Nanobody design against an MpsC family protein

The target was an Na-translocating system protein of the MpsC family from Oceanospirillales, possibly a single domain of it.

Target sequence: MSSIGEFKQELIKDYNVINNKVFGIGAVRQRVEIHDEKLVIIAENKRVPSLSYLKAIDNHTGELANHYLVQGLKKELLDVLTTKYNFDVNAIFKDYDVKAELSCTVIILKKHVHEYLMS

Starting nanobody, numbered sequentially along the chain: QVQLQESGGGLVQAGGSLRLSCAASGSVSRIWVTGWYRQAPGKEREFVAAIFRIGVTVYADSVKGRFTISRDNAKNTVYLQMNSLKPEDTAVYYCAVGLPNDLDKLYWGQGTQVTVSS

A model of the two together, with the target as the first chain:
Amino acid sequence: MSSIGEFKQELIKDYNVINNKVFGIGAVRQRVEIHDEKLVIIAENKRVPSLSYLKAIDNHTGELANHYLVQGLKKELLDVLTTKYNFDVNAIFKDYDVKAELSCTVIILKKHVHEYLMS
Amino acid sequence: QVQLQESGGGLVQAGGSLRLSCAASGSVSRIWVTGWYRQAPGKEREFVAAIFRIGVTVYADSVKGRFTISRDNAKNTVYLQMNSLKPEDTAVYYCAVGLPNDLDKLYWGQGTQVTVSS
Repeated sequence: MSSIGEFKQELIKDYNVINNKVFGIGAVRQRVEIHDEKLVIIAENKRVPSLSYLKAIDNHTGELANHYLVQGLKKELLDVLTTKYNFDVNAIFKDYDVKAELSCTVIILKKHVHEYLMS
Repeated sequence: QVQLQESGGGLVQAGGSLRLSCAASGSVSRIWVTGWYRQAPGKEREFVAAIFRIGVTVYADSVKGRFTISRDNAKNTVYLQMNSLKPEDTAVYYCAVGLPNDLDKLYWGQGTQVTVSS
């Protein structure tokens, strides 16, 4: 089993723990792609589990709540990447397509991913 | 089962302050969001504030800057500090909680009356 494959599986586990903590439900069918300094996580997510609260909130307030939850996810993910994996993170992007029920997270590192995984 | 007990309501002059408490018991470790809603006579129940498990807070525009939601995890209690109260804040205030994997269901308290006199 390659160290790359083991890394991807461990990252998927961490991503699901964070996603469940922030949104109350994990993602399914996650895929991790590595492209130079970029990590790309594509995942299938049902609509945000806080829907009951969001339905009771107007659209503007609900969008703000989701924005802050996404910022919370980014903070949790950054902490794991720096402390557990010892990565130097440049940026984290995250977006969700409601129609496709897909989320995309892109992590930009300061060096190529393989440089961090070689020891 | 989760049971919720609100307290701290009462009569207060405009400009005054109150602190509401929502104490949770039962299966409290599963709570991922707790919030406050209010309902004035003849009006629909409206959102006031919420705090999520990760500490994110959200407020309705009408209460921003005046109300603060906070949590004491040791007591399983969420507070709503209400400052600069106005007569239009008069309502029954309800605590509500959401559990993971229970997407369409909120668990509600019985409500506590807040009355703000001019």

All structures and outcomes described here were predicted by computer, and none was measured in an experiment.

The first mutant changed Ile54 to Val in CDR2 and was a poorer predicted binder than the starting design, which remained the reference. Ile54 had rested against the target's Lys21, Val22 and Gly72, whereas the mutant could not be placed reliably on the target. Valine is one carbon shorter, so it may have filled that spot less well.

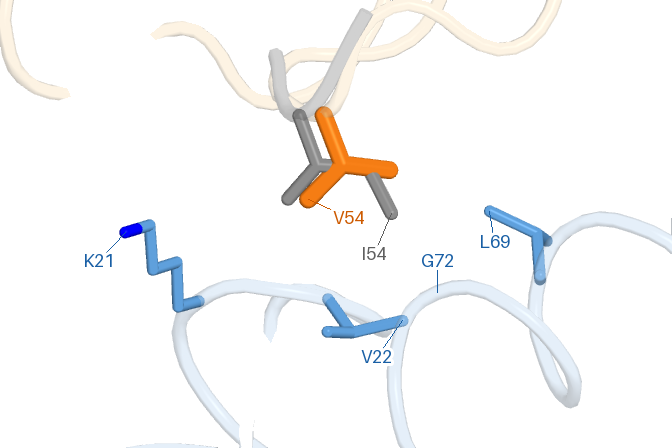
Ile54 to Val beside target Lys21, Val22, Leu69 and Gly72, with the old side chain gray, the new one orange and target residues blue. The close-ups each come from a single predicted structure, whose polar contacts are dashed; the description keeps to bonds found in a majority of the models.

Phe52 to Leu and Thr57 to Ser in CDR2, together with Leu106 to Phe in CDR3, made predicted binding much weaker. In the reference, Phe52 lay on target Leu69, Thr57 only grazed target Tyr68, and Leu106 met target Ser52 and Tyr53. No dependable complex emerged, and this mutant alone could not show which swap was responsible.

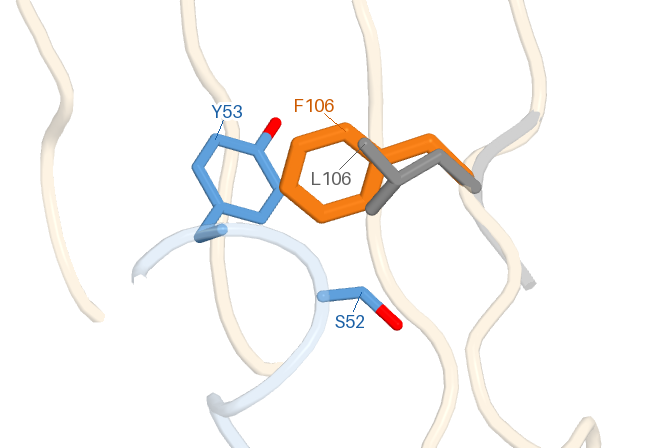
Leu106 to Phe, overlaid on the reference pose, near target Ser52 and Tyr53.

Predicted affinity fell sharply with Val33 to Arg in CDR1, Tyr59 to Glu in CDR2 and Pro100 to Met in CDR3. The original residues had contacted the target's Tyr53, Thr61 (faintly) and Gly24, respectively. The mutant's position on the target was uncertain. Placing charges beside uncharged partners may have been costly, but the swaps were not separated.

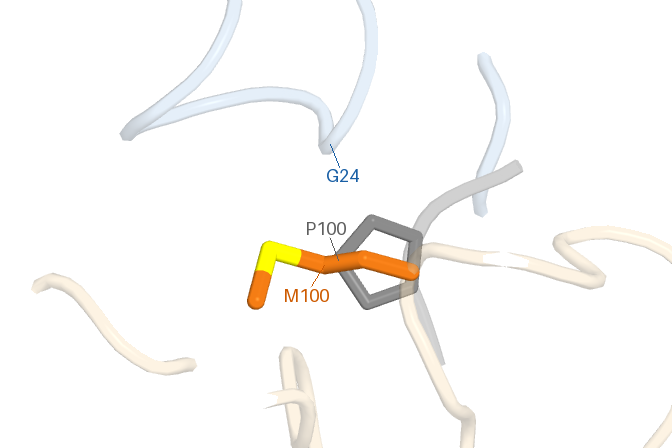
Pro100 to Met, superimposed on the reference pose, next to target Gly24.

Pro100 to Leu and Leu103 to Ala, both in CDR3, gave a better predicted binder, which became the reference. Leu100 kept proline's contact with target Gly24 and also reached target Asn20. Ala103 still touched target Pro49 but lost a backbone hydrogen bond to target Ser52. The binder's Asn101 gained a hydrogen bond to Asn20 and a backbone-to-backbone one with Gly24, while its Ile54 picked up target Leu69. Removing the rigid proline may have let the loop settle differently, although neither swap was tried alone.

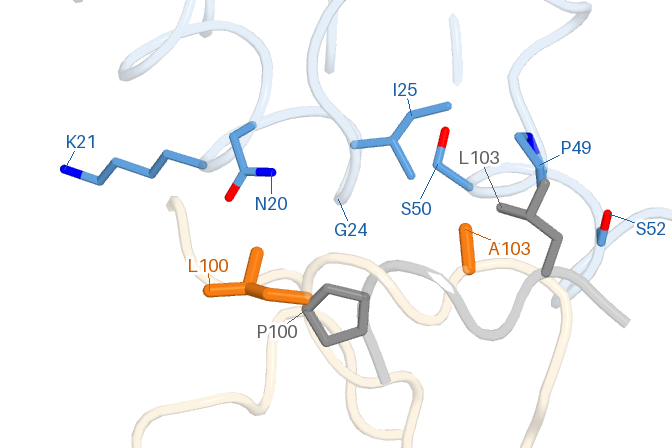
Pro100 to Leu and Leu103 to Ala among target Asn20, Gly24, Pro49 and Ser52.

Gly98 to Ile, a single CDR3 swap, was expected to enhance affinity and was carried into the reference. Glycine had made no lasting contact, but isoleucine leaned on the target's Tyr53, presumably giving that aromatic ring a nonpolar surface to pack against. Elsewhere in the binder, Trp32 gained a hydrogen bond to the backbone of target Val22, and Phe52 reached target Ala65.

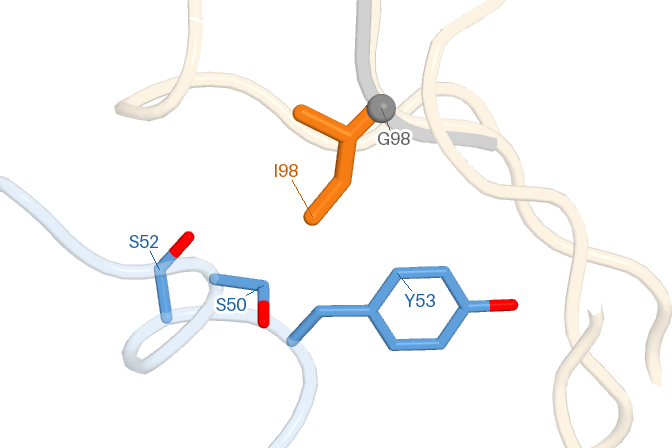
Gly98 to Ile alongside target Ser50, Ser52 and Tyr53.

The combination of Trp32 to Tyr in CDR1, Val58 to Leu in CDR2 and Ala96 to Phe in CDR3 was predicted to be very harmful. Besides its hydrogen bond, Trp32 had covered the target's Val22, Phe23, Gly24, Pro49 and Ser50. Val58 had sat on target Ala65, and Ala96 had skimmed target Tyr53. The mutant had no trustworthy binding geometry. Losing the broad indole ring was one plausible cause, and crowding by either enlarged side chain was another.

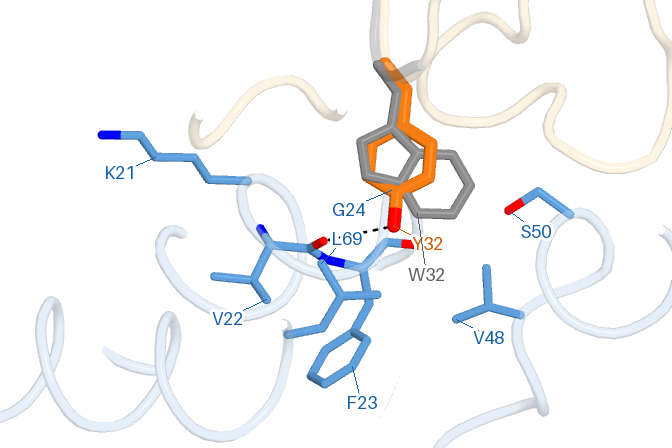
Trp32 to Tyr near target Val22, Phe23, Gly24 and Ser50.

Predicted affinity rose with Arg53 to Lys and Val58 to Ile in CDR2 plus Ala103 to Leu in CDR3, and all were kept in the new reference. The binder's Lys53 lay against target Lys21, as arginine had. Ile58 held on to target Ala65 and extended to Thr61. Ala103 had by then no stable contact, whereas the restored leucine met target Gly24 and Ile25. The added nonpolar packing at 58 and 103 could explain the gain, but the credit could not be divided.

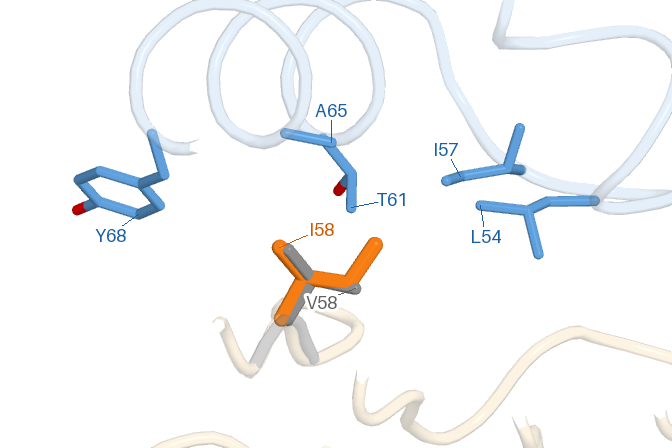
Val58 to Ile facing target Ile57, Thr61, Ala65 and Tyr68.

A mutant with Phe52 to Leu and Ile54 to Leu was a far poorer predicted binder. These CDR2 residues had shared target Leu69, with Phe52 also on target Ala65 and Ile54 on target Lys21 and Val22. The complex could no longer be modelled with confidence. Both replacements were hydrophobic, which suggested that this surface needed particular shapes as well as nonpolar character.

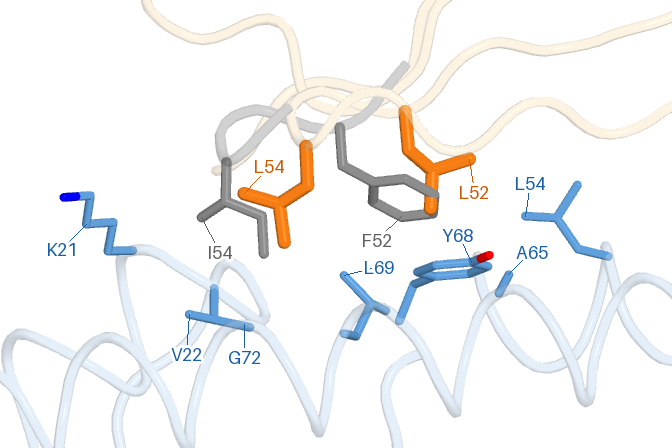
Phe52 to Leu and Ile54 to Leu against target Lys21, Val22, Ala65 and Leu69.

Ile98 to Gln, Leu103 to Gly and Leu106 to Val, all in CDR3, were together expected to reduce affinity. Gln98 stayed on target Tyr53, and Val106 made firmer contact with it than leucine had, but Gly103 gave up target Gly24 and Ile25. The binder also lost Trp32's hydrogen bond and Ile58's contact with target Thr61. A more polar, more flexible loop may have supported the interface less well.

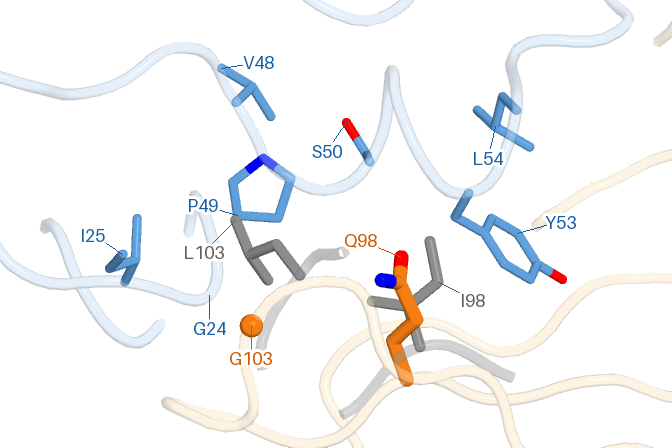
Ile98 to Gln and Leu103 to Gly near target Gly24, Ile25 and Tyr53.

Predicted binding was weaker after Val56 to Phe in CDR2 and Leu103 to Ile in CDR3. Val56 had lain on the target's Tyr68 and Leu69, while the larger phenylalanine kept Tyr68 and traded Leu69 for Ala65. Ile103 had the same partners as leucine, target Gly24 and Ile25. The visible change was thus at 56, though a poorer fit at 103 could not be excluded.

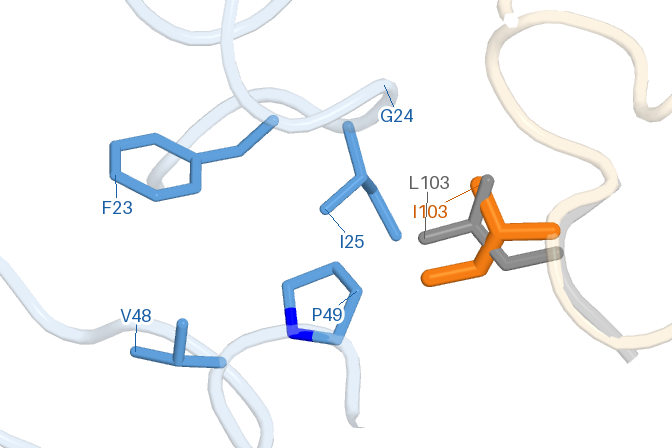
Leu103 to Ile beside target Gly24 and Ile25.

Phe52 to Leu on its own was expected to reduce affinity greatly. The CDR2 ring had spanned target Ala65 and Leu69, and without it the binder found no convincing placement. Leucine probably could not match the reach and flat face of phenylalanine on this helix. This swap might therefore have been enough to account for the losses in the earlier mutants that contained it.

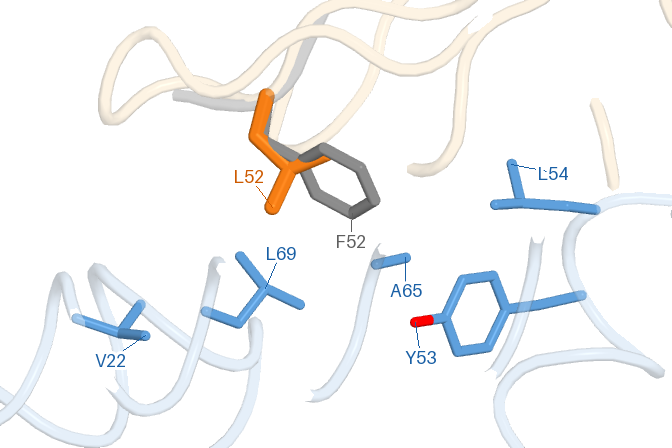
Phe52 to Leu, overlaid on the reference pose, near target Ala65 and Leu69.

Ile98 to Leu in CDR3 was predicted to be harmless, leaving affinity about level, and the reference kept isoleucine. Leucine maintained the contact with target Tyr53 and added target Leu54, whose backbone also gained a hydrogen bond from the binder's framework Tyr37. These additions brought no clear benefit, so either aliphatic shape appeared to suffice here.

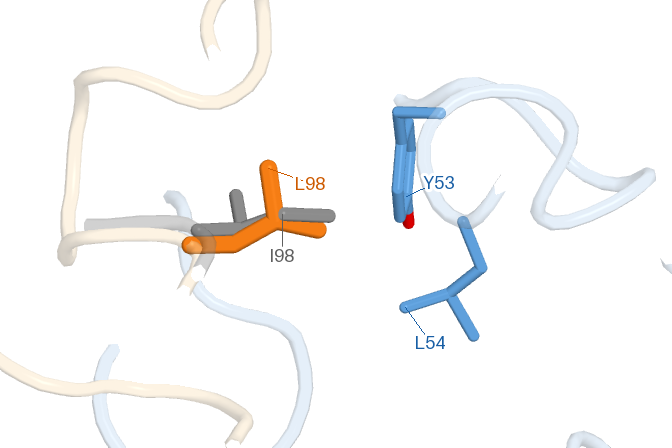
Ile98 to Leu with target Tyr53 and Leu54.

With Phe52 to His and Ile54 to Val in CDR2 and Asn101 to Ser in CDR3, predicted affinity fell steeply. His52 hydrogen-bonded to target Tyr53 and stayed on target Leu69, but left Ala65. Val54 retained target Lys21 and Val22 while losing Leu69. Ser101 lacked asparagine's hydrogen bonds to target Asn20 and Gly24 and merely brushed the latter. The new polar contact apparently did not offset the losses across both loops.

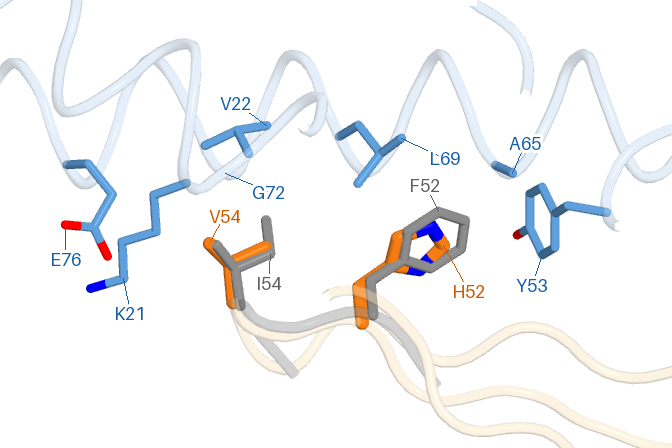
Phe52 to His and Ile54 to Val among target Lys21, Val22, Tyr53, Ala65 and Leu69.

Phe52 to Tyr in CDR2, with Leu100 to Lys and Leu106 to Val in CDR3, produced a poorer predicted binder. Tyr52 remained on target Leu69 but no longer met Ala65. Lys100 preserved the contacts with target Asn20 and Gly24, Val106 was as marginal on target Tyr53 as leucine had been, and the binder's Leu103 gained target Val48. The added hydroxyl or charge may have been unwelcome, but the contacts did not settle the cause.

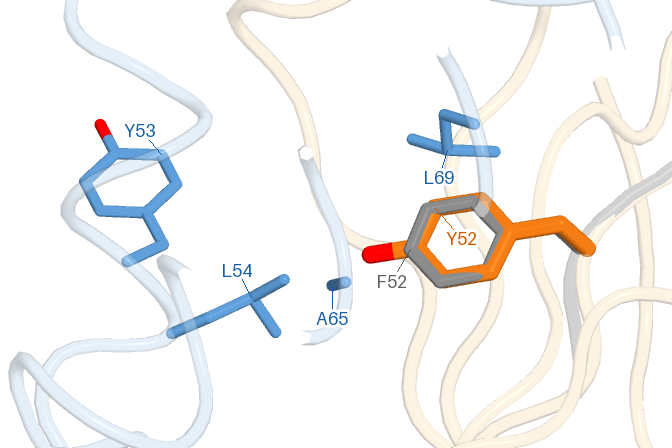
Phe52 to Tyr near target Tyr53, Leu54, Ala65 and Leu69.

The CDR3 pair Ile98 to Gln and Asn101 to Gly was predicted to be strongly harmful. Glutamine again stayed on target Tyr53, but Gly101 lost the hydrogen bonds to target Asn20 and Gly24, so the asparagine side chain may have been holding the backbone in place too. In the framework, Phe47 gained target Thr61, and Asp61 no longer sat near the like-charged target Asp58. Neither change rescued the mutant.

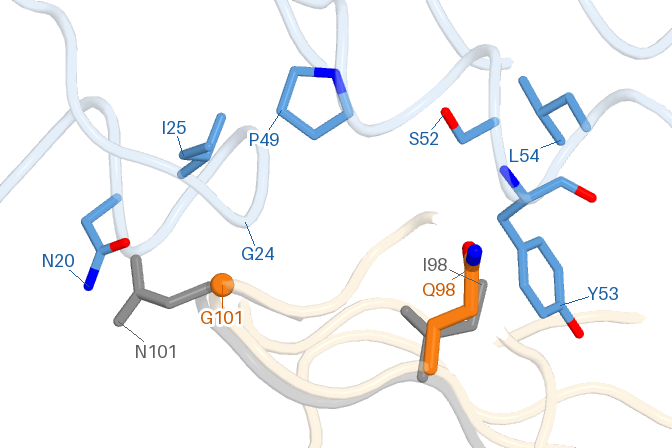
Ile98 to Gln and Asn101 to Gly with target Asn20, Gly24 and Tyr53.

Ile58 to Arg in CDR2 and Leu100 to Ile in CDR3 left predicted binding far weaker. Ile58 had fitted against target Thr61 and Ala65, and Leu100 against target Asn20 and Gly24. No reliable pose was obtained. A long, charged arginine seemed ill suited to those small helical residues, although the altered branching at 100 might also have mattered.

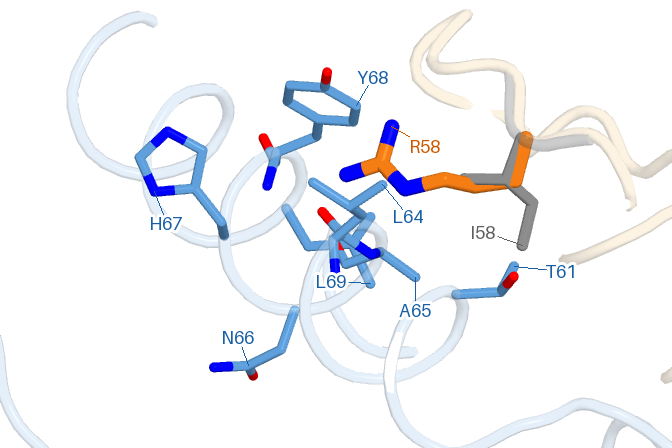
Ile58 to Arg, superimposed on the reference pose, by target Thr61, Leu64, Ala65 and Tyr68.

Val33 to Thr in CDR1 with Ile58 to Phe in CDR2 gave a much poorer predicted binder. Neither valine nor threonine at 33 held a consistent target contact. Phe58 kept target Thr61 and Ala65 and added Leu64 and Tyr68, and the binder's Asp61 was again clear of target Asp58. These contacts did not explain the drop. The ring may have been too bulky, or threonine may have unsettled CDR1.

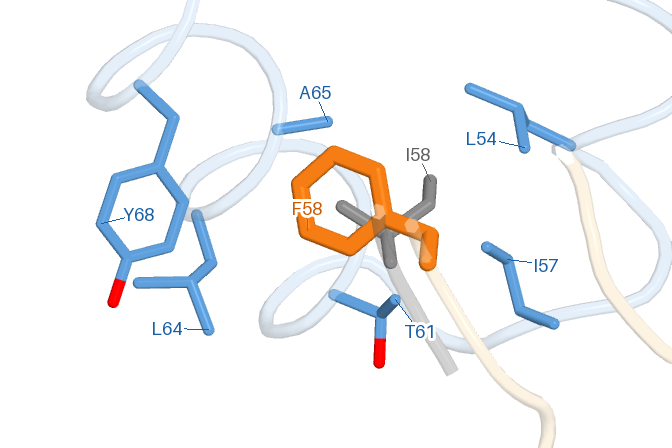
Ile58 to Phe facing target Thr61, Leu64, Ala65 and Tyr68.

Ile58 to Asn in CDR2 and Asn101 to Asp in CDR3 were expected to cut affinity severely. The mutant could not be positioned with any certainty. One swap put a polar amide where isoleucine had met target Thr61 and Ala65. The other replaced the residue bonded to target Asn20 and Gly24 with a charged one whose side chain cannot donate hydrogen bonds. Either could have contributed.

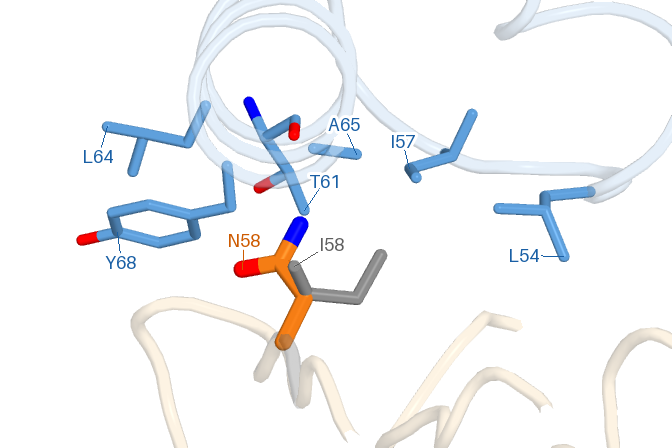
Ile58 to Asn, overlaid on the reference pose, near target Thr61 and Ala65.

The best design overall was the reference established by the seventh mutant. It was a far better predicted binder than the start and had a confidently modelled interface. Its net swaps were Arg53 to Lys, Val58 to Ile, Gly98 to Ile and Pro100 to Leu, with position 103 back at leucine.

Final sequence: QVQLQESGGGLVQAGGSLRLSCAASGSVSRIWVTGWYRQAPGKEREFVAAIFKIGVTIYADSVKGRFTISRDNAKNTVYLQMNSLKPEDTAVYYCAVILLNDLDKLYWGQGTQVTVSS

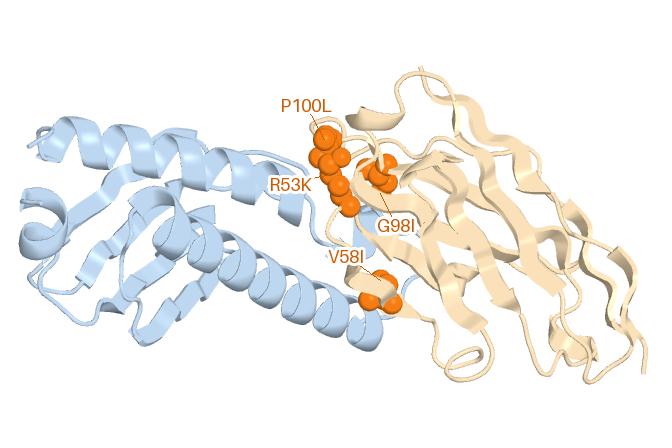
The whole final complex, with the target pale blue, the binder pale orange and side chains differing from the start as orange spheres.

For this target, the predictions favored closely fitted nonpolar side chains in CDR2. Single swaps supported Phe52 on target Ala65 and Leu69, and Ile54 on target Lys21, Val22 and Leu69. Val56 on target Tyr68 and Leu69 and Ile58 on target Thr61 and Ala65 continued that surface, with framework Phe47 on target Ala56 and Ile57. In CDR3, an aliphatic residue at 98, either Ile or Leu, suited target Tyr53. The target stretch from Asn20 to Ile25 was held by the binder's Trp32, Leu100, Asn101 and Leu103, with Trp32 and Asn101 supplying hydrogen bonds, though the evidence for these residues came from combined swaps.

The predictions argued against Leu at 52, Val at 54 and Gly at 98. More tentatively, they disfavored polar rings at 52, Phe at 56, polar or bulky residues at 58, Gln at 98, and replacing Trp32 or Asn101. Extra contacts alone did not ensure stronger predicted binding, and the favored designs added nonpolar packing while keeping the hydrogen bonds to target Asn20, Val22 and Gly24.